# Designing an antibody Fv against a DUF7683 domain-containing protein

The target, a DUF7683 domain-containing protein from Bacteroidota: METEVQRLISWFDKETDSLISEYNIEVLISLDELKTIFDPYPDDPLMYMVYDISPEIGVSLNKYFPFSFDFEKYSYQLDCFTAGT

The starting Fv, with VH and VL each numbered sequentially: VH: DVQLQESGPSLVKPSQTLSLTCSVTGDSITKRYWSWIRKFPGNRLEYMGYVAPDGKAKYNPSLKSRISITRDTSKNQYYLDLNSVTTEDTATYYCANLYFAYWGQGTLVTVSA VL: DIVLTQSPATLSVTPGNSVSLSCRASQSIRGRLHWYQQKSHESPRLLIKATSLLESGIPSRFSGSGSGTDFTLSINSVETEDFGMYFCQQYLTRRRTFGGGTKLEIK

Folding the sequences together gives this model.
């Protein structure tokens, strides 16, 4: 059965590991487009796991939507959770 | 198919260094985060730390002064060193990717005089 | 640290019946919770990702739900291969923490 999900960028302060904020990107980029950008785990075909966003991945994401990355200060990841909860 | 296998001694004396190896097949060690977890005799699981794709490691603060996690990319292996062990470090040690989708078999390490 | 409290510590069930296992977090973890199964002499096995997302290859009798601080693993019509330990684990913070586990055993 298909599960509705929301995908977002989460970022953390590199010194404290504190979550700073999240940005929902579900309507900005498709799963197929995400698969072309990330190297998904072989057994995670729907990309439900967490994936780190490198500067190179950040450049690729910016082809689909604007986002101001600051990799000196923050670490970024792609996150996924169930929609409507 | 990703597989992880722990190896190392099963018995370590108090005050010595516990050293374990995780051999990874089916995935490149430089592309993922790789972690160590241990399970104590009471079934409690404790996350110990990880090594990142860039080779930097982060540790559970409770172990920070005693733990080192390193890797050898040419062998596709990563390592745990836990210094100054006591009997309280007796546990089954697992290697696993950071998100815990792949686990090794586990290896029991007993710390005993 | 984020503390995860699992209850009950032991749950006895007759095969064919359904059960629910509880995991409560000391603060909101915003759905960042995985469930693991560990059978005797085996490594932990990922069952449920992100509160409710079933891992590939896991039988549909397993399901997860919850939000905020309260999470539930449900097993519909328990089978004999389901007995063992079940752990929850939060991933909101990079310092992962595990619950104390629930032992599912035959009644």
């Amino acid at each position: 059965m298909e599960t509705e999900v929301q995908r977002l960028i989460s970022w953390f302060d590199k010194e404290t590991d504190s979550l700073i904020s999240e940005y929902n990107i579900e309507v900005l980029i498709s799963l197929d487009e995400l698969k072309t950008i990330f190297d998904p785990y072989p057994d995670d075909p729907l990309m439900y796991m967490v994936y780190d966003i490198s500067p190179e991945i950040g450049v690729s994401l910016n082809k689909y939507f604007p986002f101001s990355f600051d990799f000196e200060k923050y670490s970024y990841q792609l996150d996924c959770f169930t929609a409507g909860t | 198919d990703v597989q992880l296998q722990e190896s190392g001694p099963s018995l370590v004396k108090p005050s010595q260094t516990l050293s374990l190896t995780c051999s990874v097949t089916g995935d490149s060690i430089t592309k993922r985060y790789w972690s160590w977890i241990r399970k104590f005799p009471g079934n409690r699981l404790e996350y110990m730390g990880y090594v990142a794709p860039d080779g930097k490691a982060k540790y559970n603060p409770s172990l920070k002064s005693r733990i080192s996690i390193t890797r050898d990319t040419s062998k596709n292996q990563y390592y745990l060193d836990l210094n100054s062990v006591t009997t309280e470090d007796t546990a089954t040690y697992y290697c696993a990717n950071l998100y815990f989708a792949y686990w090794g078999q586990g290896t029991l390490v007993t710390v005993s005089a | 640290d984020i503390v995860l409290t699992q209850s009950p510590a032991t749950l006895s069930v007759t095969p064919g019946n359904s059960v629910s296992l509880s995991c409560r977090a000391s603060q909101s973890i915003r759905g960042r919770l995985h469930w693991y199964q560990q059978k005797s002499h085996e490594s932990p096995r990922l069952l449920i990702k992100a509160t409710s997302l079933l891992e590939s290859g896991i039988p549909s009798r397993f399901s997860g739900s919850g939000s905020g601080t309260d999470f539930t693993l449900s097993i519909n019509s328990v089978e004999t291969e389901d007995f063992g330990m079940y752990f929850c684990q939060q991933y909101l913070t990079r310092r992962r923490t595990f619950g104390g586990g629930t032992k599912l055993e035959i009644k």

Every structure and outcome here is a computer prediction, and nothing has been measured in the laboratory.

## VH tyrosine 102 to asparagine; VL leucine 53 to serine and leucine 92 to asparagine

This variant is predicted to bind less tightly than the starting design, our first template. It cannot be placed reliably on the target. In the template, VH Tyr102 hydrogen-bonds to target Asp43, VL Leu53 rests on target Val5, Tyr48, Cys80 and Thr82, and VL Leu92 meets target Leu19. Smaller polar side chains probably cover these surfaces poorly.

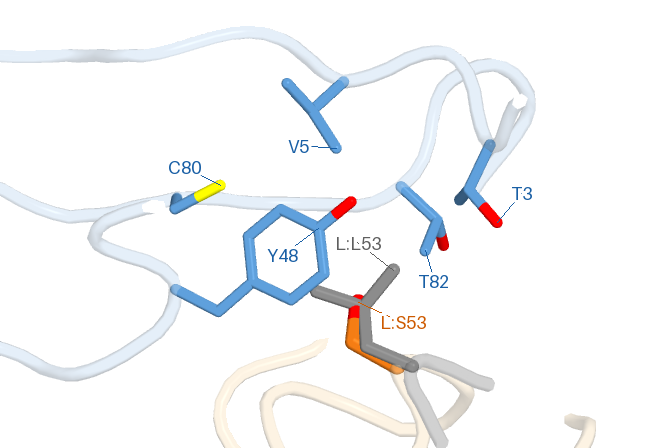
VL leucine 53 to serine near target Val5, Tyr48, Cys80 and Thr82, with the old side chain gray, the new one orange and the target blue. Only one of the repeated predictions is pictured each time, with dashes for its possible hydrogen bonds; the text follows the consensus of the predictions, so the two can differ.

## VH tyrosine 33 to lysine and tyrosine 99 to isoleucine; VL histidine 34 to valine

These edits seem not to matter for predicted binding, so the template stays. VH Lys33 turns a hydrogen bond to target Asp52 into a salt bridge. VH Ile99 leaves target Val50 for Tyr41, Asp43 and Met49, and VL Val34 also reaches that methionine. Gains and losses may cancel.

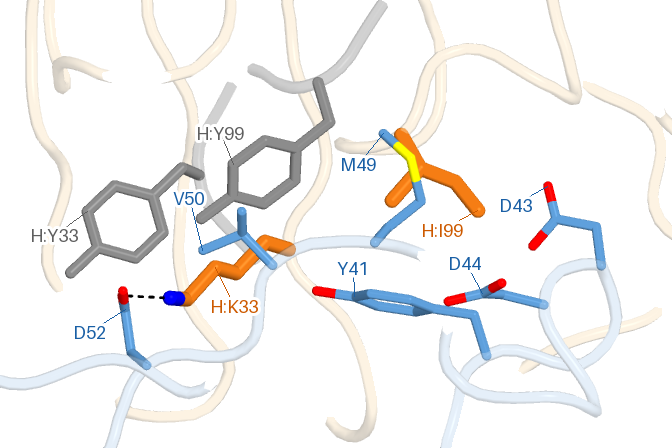
VH tyrosine 99 to isoleucine and tyrosine 33 to lysine, with target Tyr41, Met49, Val50 and Asp52.

## VH tyrosine 33 to isoleucine; VL serine 52 to asparagine

According to the model, this pair likely enhances binding, and it becomes the template. VL Asn52, in CDR-L2, keeps serine's hydrogen bond to target Thr82 and also lies against that residue. VH Ile33 gives up tyrosine's hydrogen bond to target Asp52. Elsewhere, an unfavorable approach between VL Glu55 and target Asp43 disappears, as does the salt bridge from VH Lys58 to target Asp17. Closer fit and less repulsion may outweigh the losses.

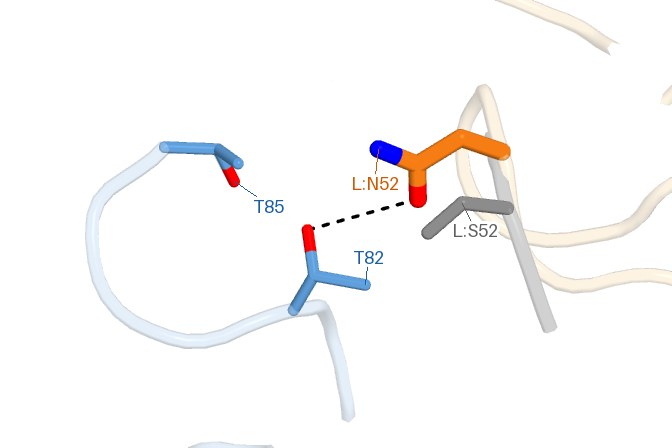
VL serine 52 to asparagine beside target Thr82 and Thr85.

## VL glycine 31 to arginine and leucine 92 to phenylalanine

Against the template, the predicted advantage goes to the template. Where glycine made no steady contact, VL Arg31 reaches target Phe81, Thr82 and Thr85, while VL Phe92 keeps leucine's contact with target Leu19. VL Arg94 loses a hydrogen bond to target Ser75, but the contacts do not really explain the decline.

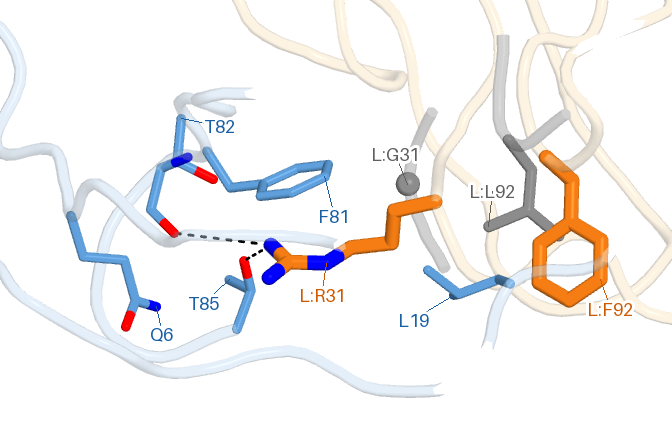
VL glycine 31 to arginine and leucine 92 to phenylalanine, with target Leu19, Phe81, Thr82 and Thr85.

## VH arginine 32 to tryptophan, tyrosine 50 to histidine and tyrosine 99 to leucine; VL arginine 94 to lysine

The modelled interaction loses strength against the template. VH Trp32 drops arginine's hydrogen bond to the target's Asp39 backbone, VH Leu99 cannot hydrogen-bond to target Gln77, and VH His50 loses a faint contact with target Asp17. VL Lys94 remains positive but no longer bridges to target Asp52, perhaps because it lacks arginine's reach.

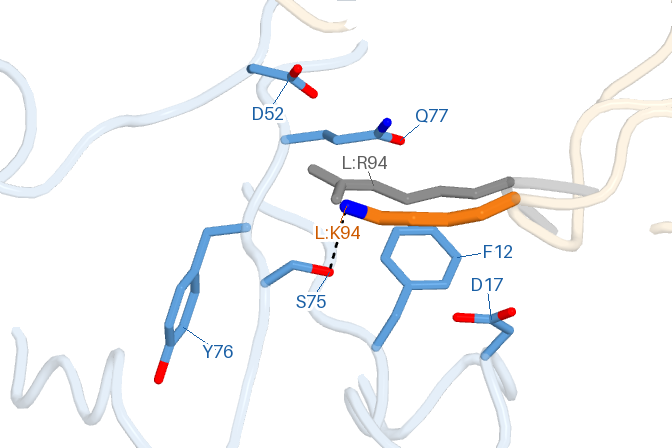
VL arginine 94 to lysine among target Phe12, Asp17, Asp52 and Ser75.

## VH isoleucine 33 to tyrosine; VL leucine 53 to isoleucine and tyrosine 91 to phenylalanine

With these edits, the binder is expected to grip the target far worse. VH Tyr33 regains contact with target Asp52, and VL Ile53 extends onto target Cys80 and Phe81. However, VL Phe91, missing only a hydroxyl, loses target Val50, while VH Asp27 and Phe100 leave target Tyr41. These losses may be responsible.

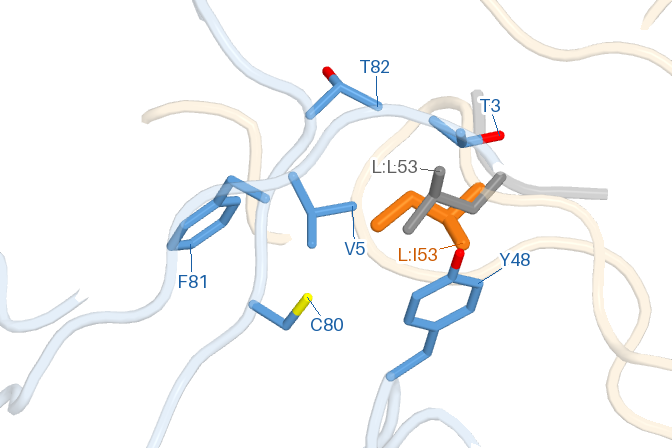
VL leucine 53 to isoleucine beside target Tyr48, Cys80, Phe81 and Thr82.

## VH arginine 32 to leucine and tyrosine 99 to phenylalanine; VL tyrosine 91 to leucine

This variant is predicted to bind far less tightly than the template, and its placement is uncertain. All three edits remove polar groups, including those that hydrogen-bond to target Asp39, Tyr41 and Gln77. Both tyrosines also lay against target Val50, which suggests that hydrophobicity alone is not enough here.

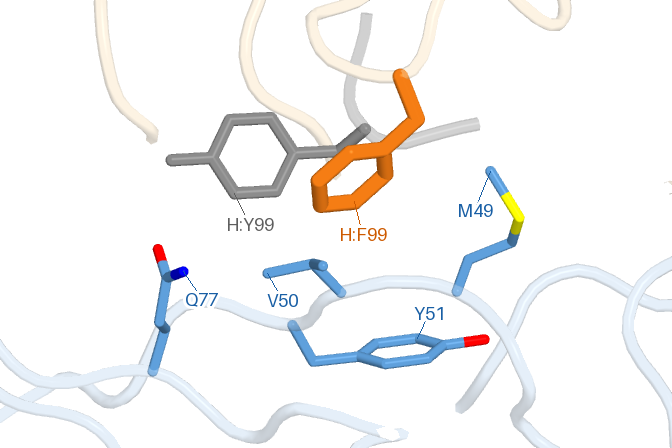
VH tyrosine 99 to phenylalanine, overlaid on the template's pose near target Val50 and Gln77.

## VH arginine 32 to tryptophan; VL leucine 92 to phenylalanine

This pair seems to hurt predicted binding. VH Trp32 keeps target Tyr41 and adds Tyr51, but again loses the Asp39 backbone hydrogen bond. VL Phe92 still meets target Leu19. Each edit has appeared in an earlier setback, so either could be the cause.

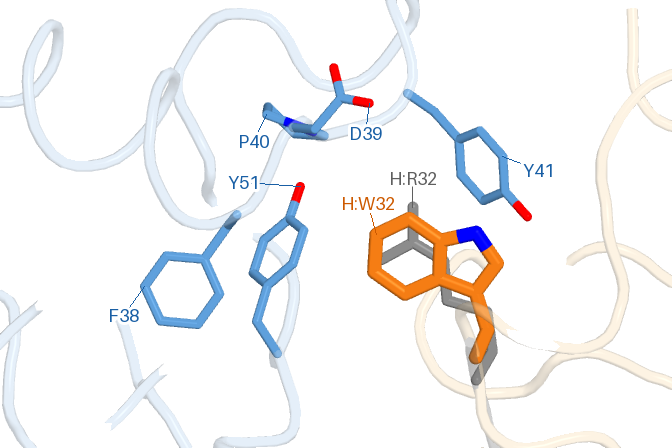
VH arginine 32 to tryptophan near target Asp39, Tyr41 and Tyr51.

## VH proline 53 to alanine; VL arginine 30 to lysine, arginine 32 to aspartate and tyrosine 91 to asparagine

The model says this set likely diminishes binding greatly, and it finds no dependable arrangement. In the template, both CDR-L1 arginines bridge to target Glu22, and VL Arg32 also bridges to target Asp79. An aspartate there would probably be repelled. The other edits, including those beside target Val50 and Asp52, may contribute.

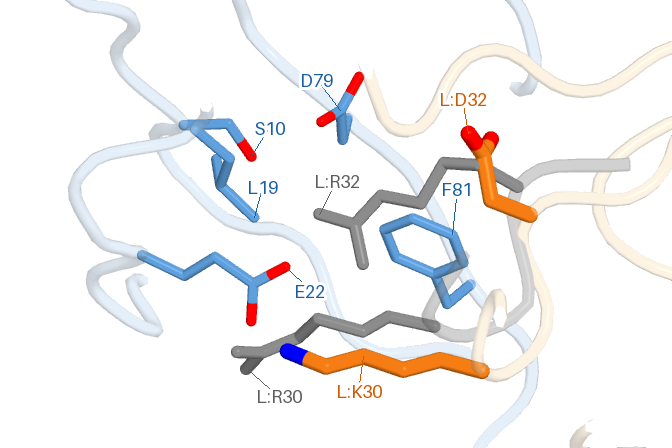
VL arginine 32 to aspartate and arginine 30 to lysine, with target Ser10, Glu22 and Asp79.

## VH tyrosine 99 to phenylalanine and alanine 101 to valine; VL arginine 32 to lysine and leucine 92 to serine

In predicted binding, the template has a large advantage. VL Lys32 preserves arginine's bonds to target Ser10, Glu22 and Asp79, so lost charge is an unlikely cause. VL Ser92 only brushes target Leu19, and VH Phe99 loses the hydrogen bond to target Gln77. VH Val101 gains target Tyr41 as VH Val2 and Asp27 lose it.

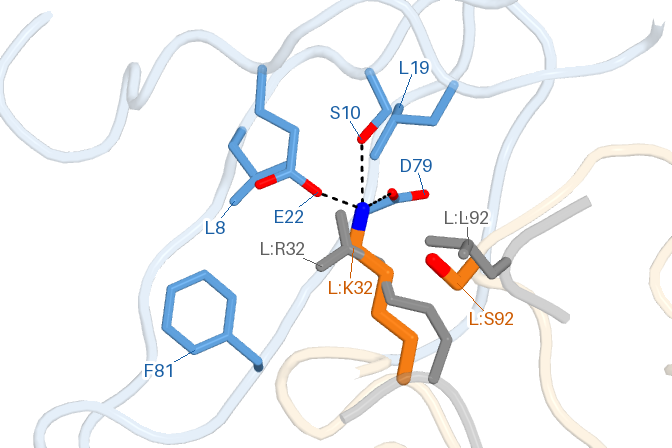
VL arginine 32 to lysine and leucine 92 to serine, with target Ser10, Leu19, Glu22 and Asp79.

## VL histidine 34 to arginine, leucine 53 to methionine, tyrosine 91 to arginine and leucine 92 to tyrosine

The computed interaction loses much of the template's strength, leaving no trustworthy pose. The old side chains faced target Met49, Tyr48, Val50 and Leu19, respectively. Although the target is acidic overall, this surface is largely nonpolar and may accommodate the new arginines badly.

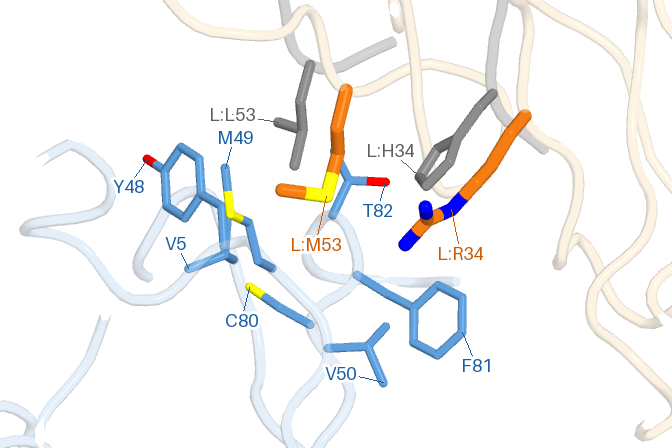
VL leucine 53 to methionine and histidine 34 to arginine, near target Tyr48, Met49 and Val50.

## VH arginine 32 to asparagine and tyrosine 50 to asparagine; VL arginine 30 to phenylalanine

So edited, the binder has a far worse predicted grip. VH Asn32 just grazes target Tyr41, without arginine's hydrogen bonds, and VH Asn50 loses a slight contact with target Asp17. VL Phe30 trades the salt bridge to target Glu22 for contact with Leu19, apparently a poor exchange.

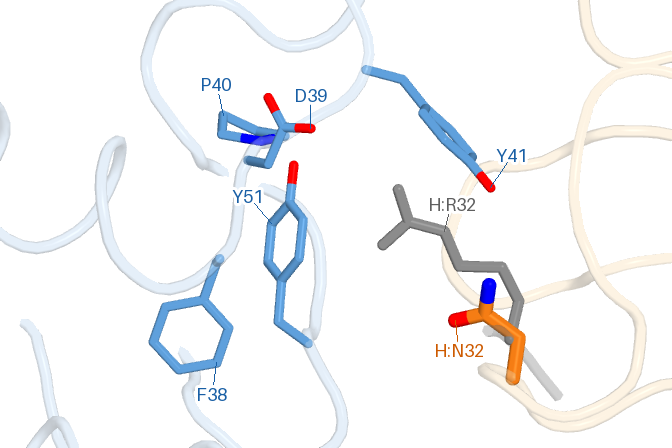
VH arginine 32 to asparagine near target Asp39 and Tyr41.

## VH proline 53 to asparagine and phenylalanine 100 to valine; VL arginine 32 to asparagine

This variant is expected to bind far less tightly than the template, and the model cannot position it confidently. Neutral VL Asn32 cannot form salt bridges with target Glu22 and Asp79. VH Val100 shrinks a side chain that lay against target Tyr41, Met49 and Tyr51, and losing VH Pro53 may loosen CDR-H2. Their effects cannot be separated.

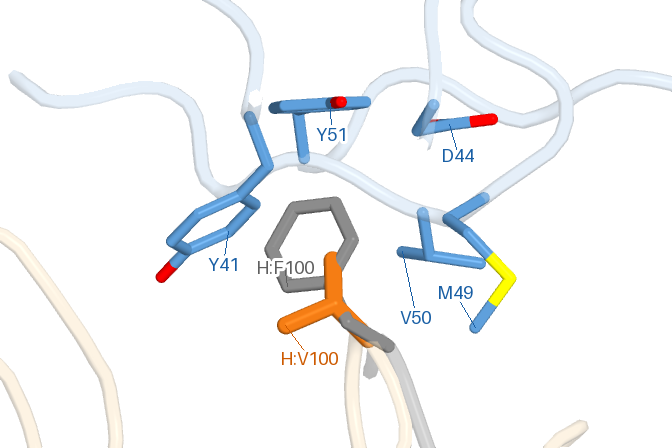
VH phenylalanine 100 to valine among target Tyr41, Met49 and Tyr51.

## VH aspartate 27 to valine, arginine 32 to tryptophan and tyrosine 50 to isoleucine; VL leucine 53 to glutamate

These edits seem to hurt predicted binding badly, and no reliable complex emerges. VH Val27 cannot replace aspartate's hydrogen bond to target Tyr41. VL Glu53 puts a negative charge where leucine met target Tyr48 and Thr82, plausibly a costly change against an acidic protein.

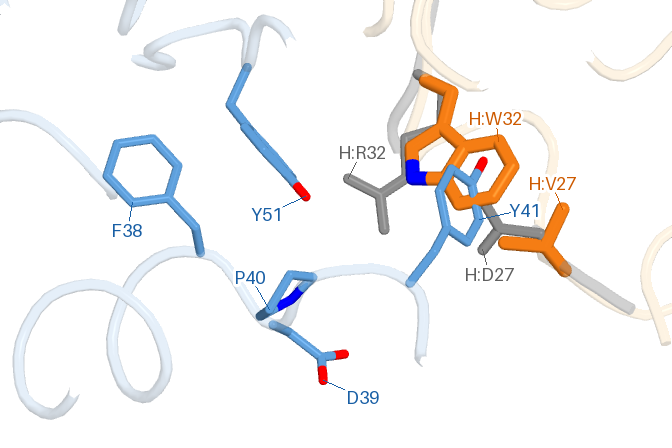
VH arginine 32 to tryptophan and aspartate 27 to valine, overlaid on the template's pose near target Asp39 and Tyr41.

## VH isoleucine 33 to tyrosine and tyrosine 99 to serine; VL glutamate 55 to methionine

By the model's account, this set likely enhances binding greatly, and it becomes the template. VL Met55 replaces an acid that had no steady partner with a nonpolar chain against target Tyr48 and Met49. VH Ser99, in CDR-H3, gives up target Gln77 but hydrogen-bonds to the Val50 backbone, perhaps because its small size allows a closer approach. VH Tyr33 again rests on target Asp52, as it did in a much poorer variant, making the other two edits likelier sources of the gain.

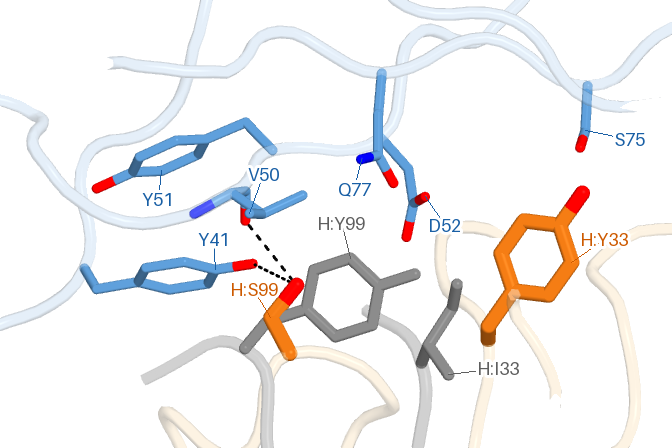
VH tyrosine 99 to serine and isoleucine 33 to tyrosine, with target Tyr41, Val50, Asp52 and Gln77.

## VH arginine 32 to tyrosine; VL leucine 53 to tyrosine and arginine 94 to glycine

The predicted comparison strongly favors the template. The binder shifts, and neither new tyrosine holds the target. VH position 32 loses a salt bridge to target Asp39, and VL position 53 leaves the patch around target Tyr48. VL Arg94 had engaged target Phe12, Asp17, Asp52 and Gln77, whereas glycine offers only a backbone hydrogen bond to target Val50. An anchor has probably been lost.

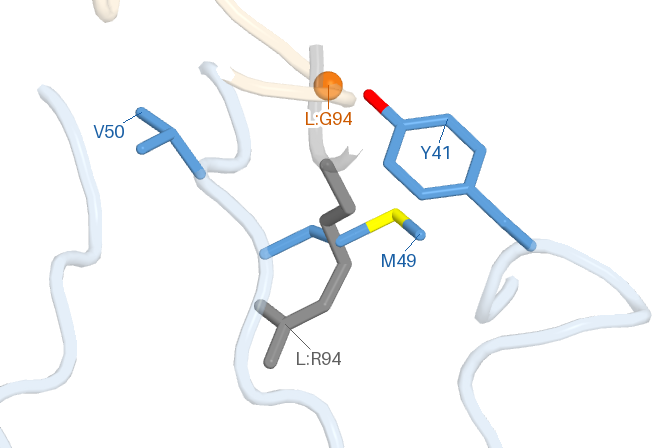
VL arginine 94 to glycine, with the old binder overlaid on the new pose near target Tyr41, Met49 and Val50.

## VH phenylalanine 100 to alanine; VL glycine 31 to arginine, lysine 49 to valine and leucine 53 to isoleucine

The modelled interaction gains strength, and this variant becomes the template. VL Arg31 lies against target Phe81 and hydrogen-bonds to Thr82, while VL Ile53 trades target Thr3 and Val5 for Phe81. In the framework, VL Val49 keeps target Tyr48 but gives up lysine's salt bridge to Asp79, which VL Arg32 now makes. VH Ala100 forfeits only a faint contact with target Met49. VL Arg31 and Ile53 both appeared in poorer variants, so their value may depend on the accompanying edits.

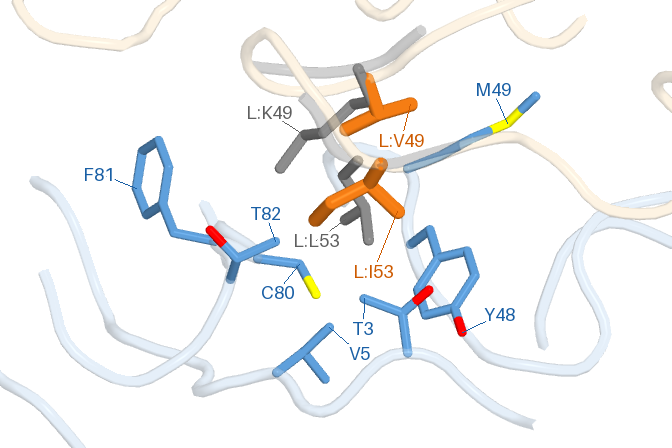
VL leucine 53 to isoleucine and lysine 49 to valine, with target Tyr48, Cys80, Phe81 and Thr82.

## VH tyrosine 102 to leucine; VL asparagine 52 to threonine and methionine 55 to leucine

With these edits, the predicted grip is about the same, so the template stays. VH Leu102 loses target Tyr41, which VH Ala100 picks up, and VL Thr52 lacks asparagine's hydrogen bond to target Thr82. VL Leu55 lies against target Tyr48 and Met49, suggesting that another nonpolar side chain can serve there.

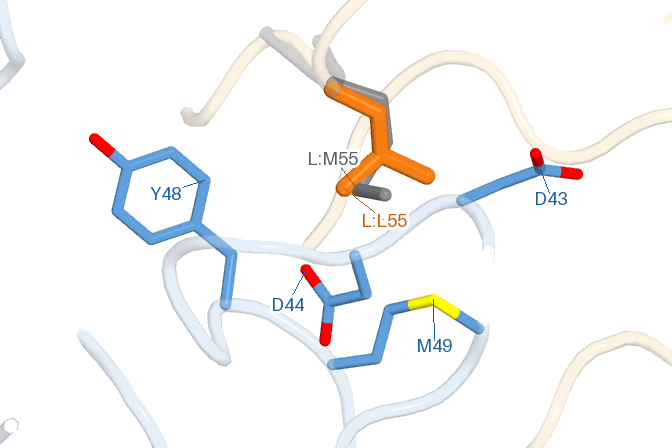
VL methionine 55 to leucine near target Asp44, Tyr48 and Met49.

## The resulting design and what the target favors

The best design overall: VH: DVQLQESGPSLVKPSQTLSLTCSVTGDSITKRYWSWIRKFPGNRLEYMGYVAPDGKAKYNPSLKSRISITRDTSKNQYYLDLNSVTTEDTATYYCANLSAAYWGQGTLVTVSA VL: DIVLTQSPATLSVTPGNSVSLSCRASQSIRRRLHWYQQKSHESPRLLIVATNILMSGIPSRFSGSGSGTDFTLSINSVETEDFGMYFCQQYLTRRRTFGGGTKLEIK

It differs from the start by VH Ser99 and Ala100 and VL Arg31, Val49, Asn52, Ile53 and Met55. Its interface is modelled with confidence, and its predicted binding is far better.

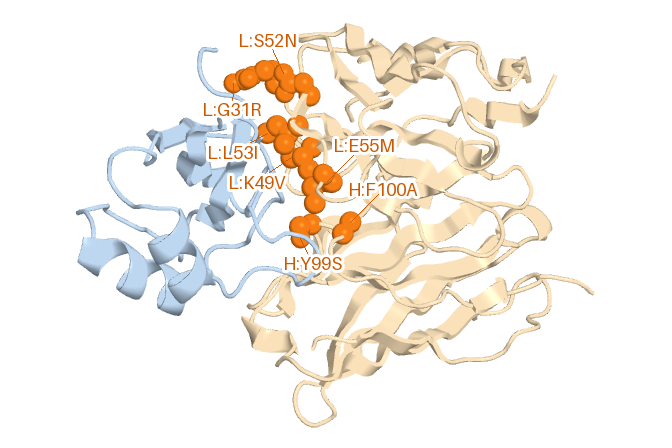
The whole complex, with the target pale blue, the binder pale orange and side chains that differ from the start as orange spheres.

Because edits always came in groups, the preferences at individual positions are inferences. The predictions favor arginines facing the target's acids: VL Arg30 and Arg32 at Glu22 and Asp79, and VL Arg94 at Asp52. They favor aliphatic side chains at VL 49, 53 and 55 over target Tyr48, Met49 and Cys80, with VL Leu92 on target Leu19. Target Val50 suits VL Tyr91 and a small hydrogen-bonding residue at VH 99, while target Phe81 and Thr82 are served by VL Arg31, Asn52 and Ile53.

The predictions argue against acids at VL 32, 53 or 55, and against removing the arginines' charge. Every variant replacing VL Tyr91, VL Leu92 or VH Arg32 also fares worse, so these are best kept, even though VH Arg32 makes no steady contact in the final model.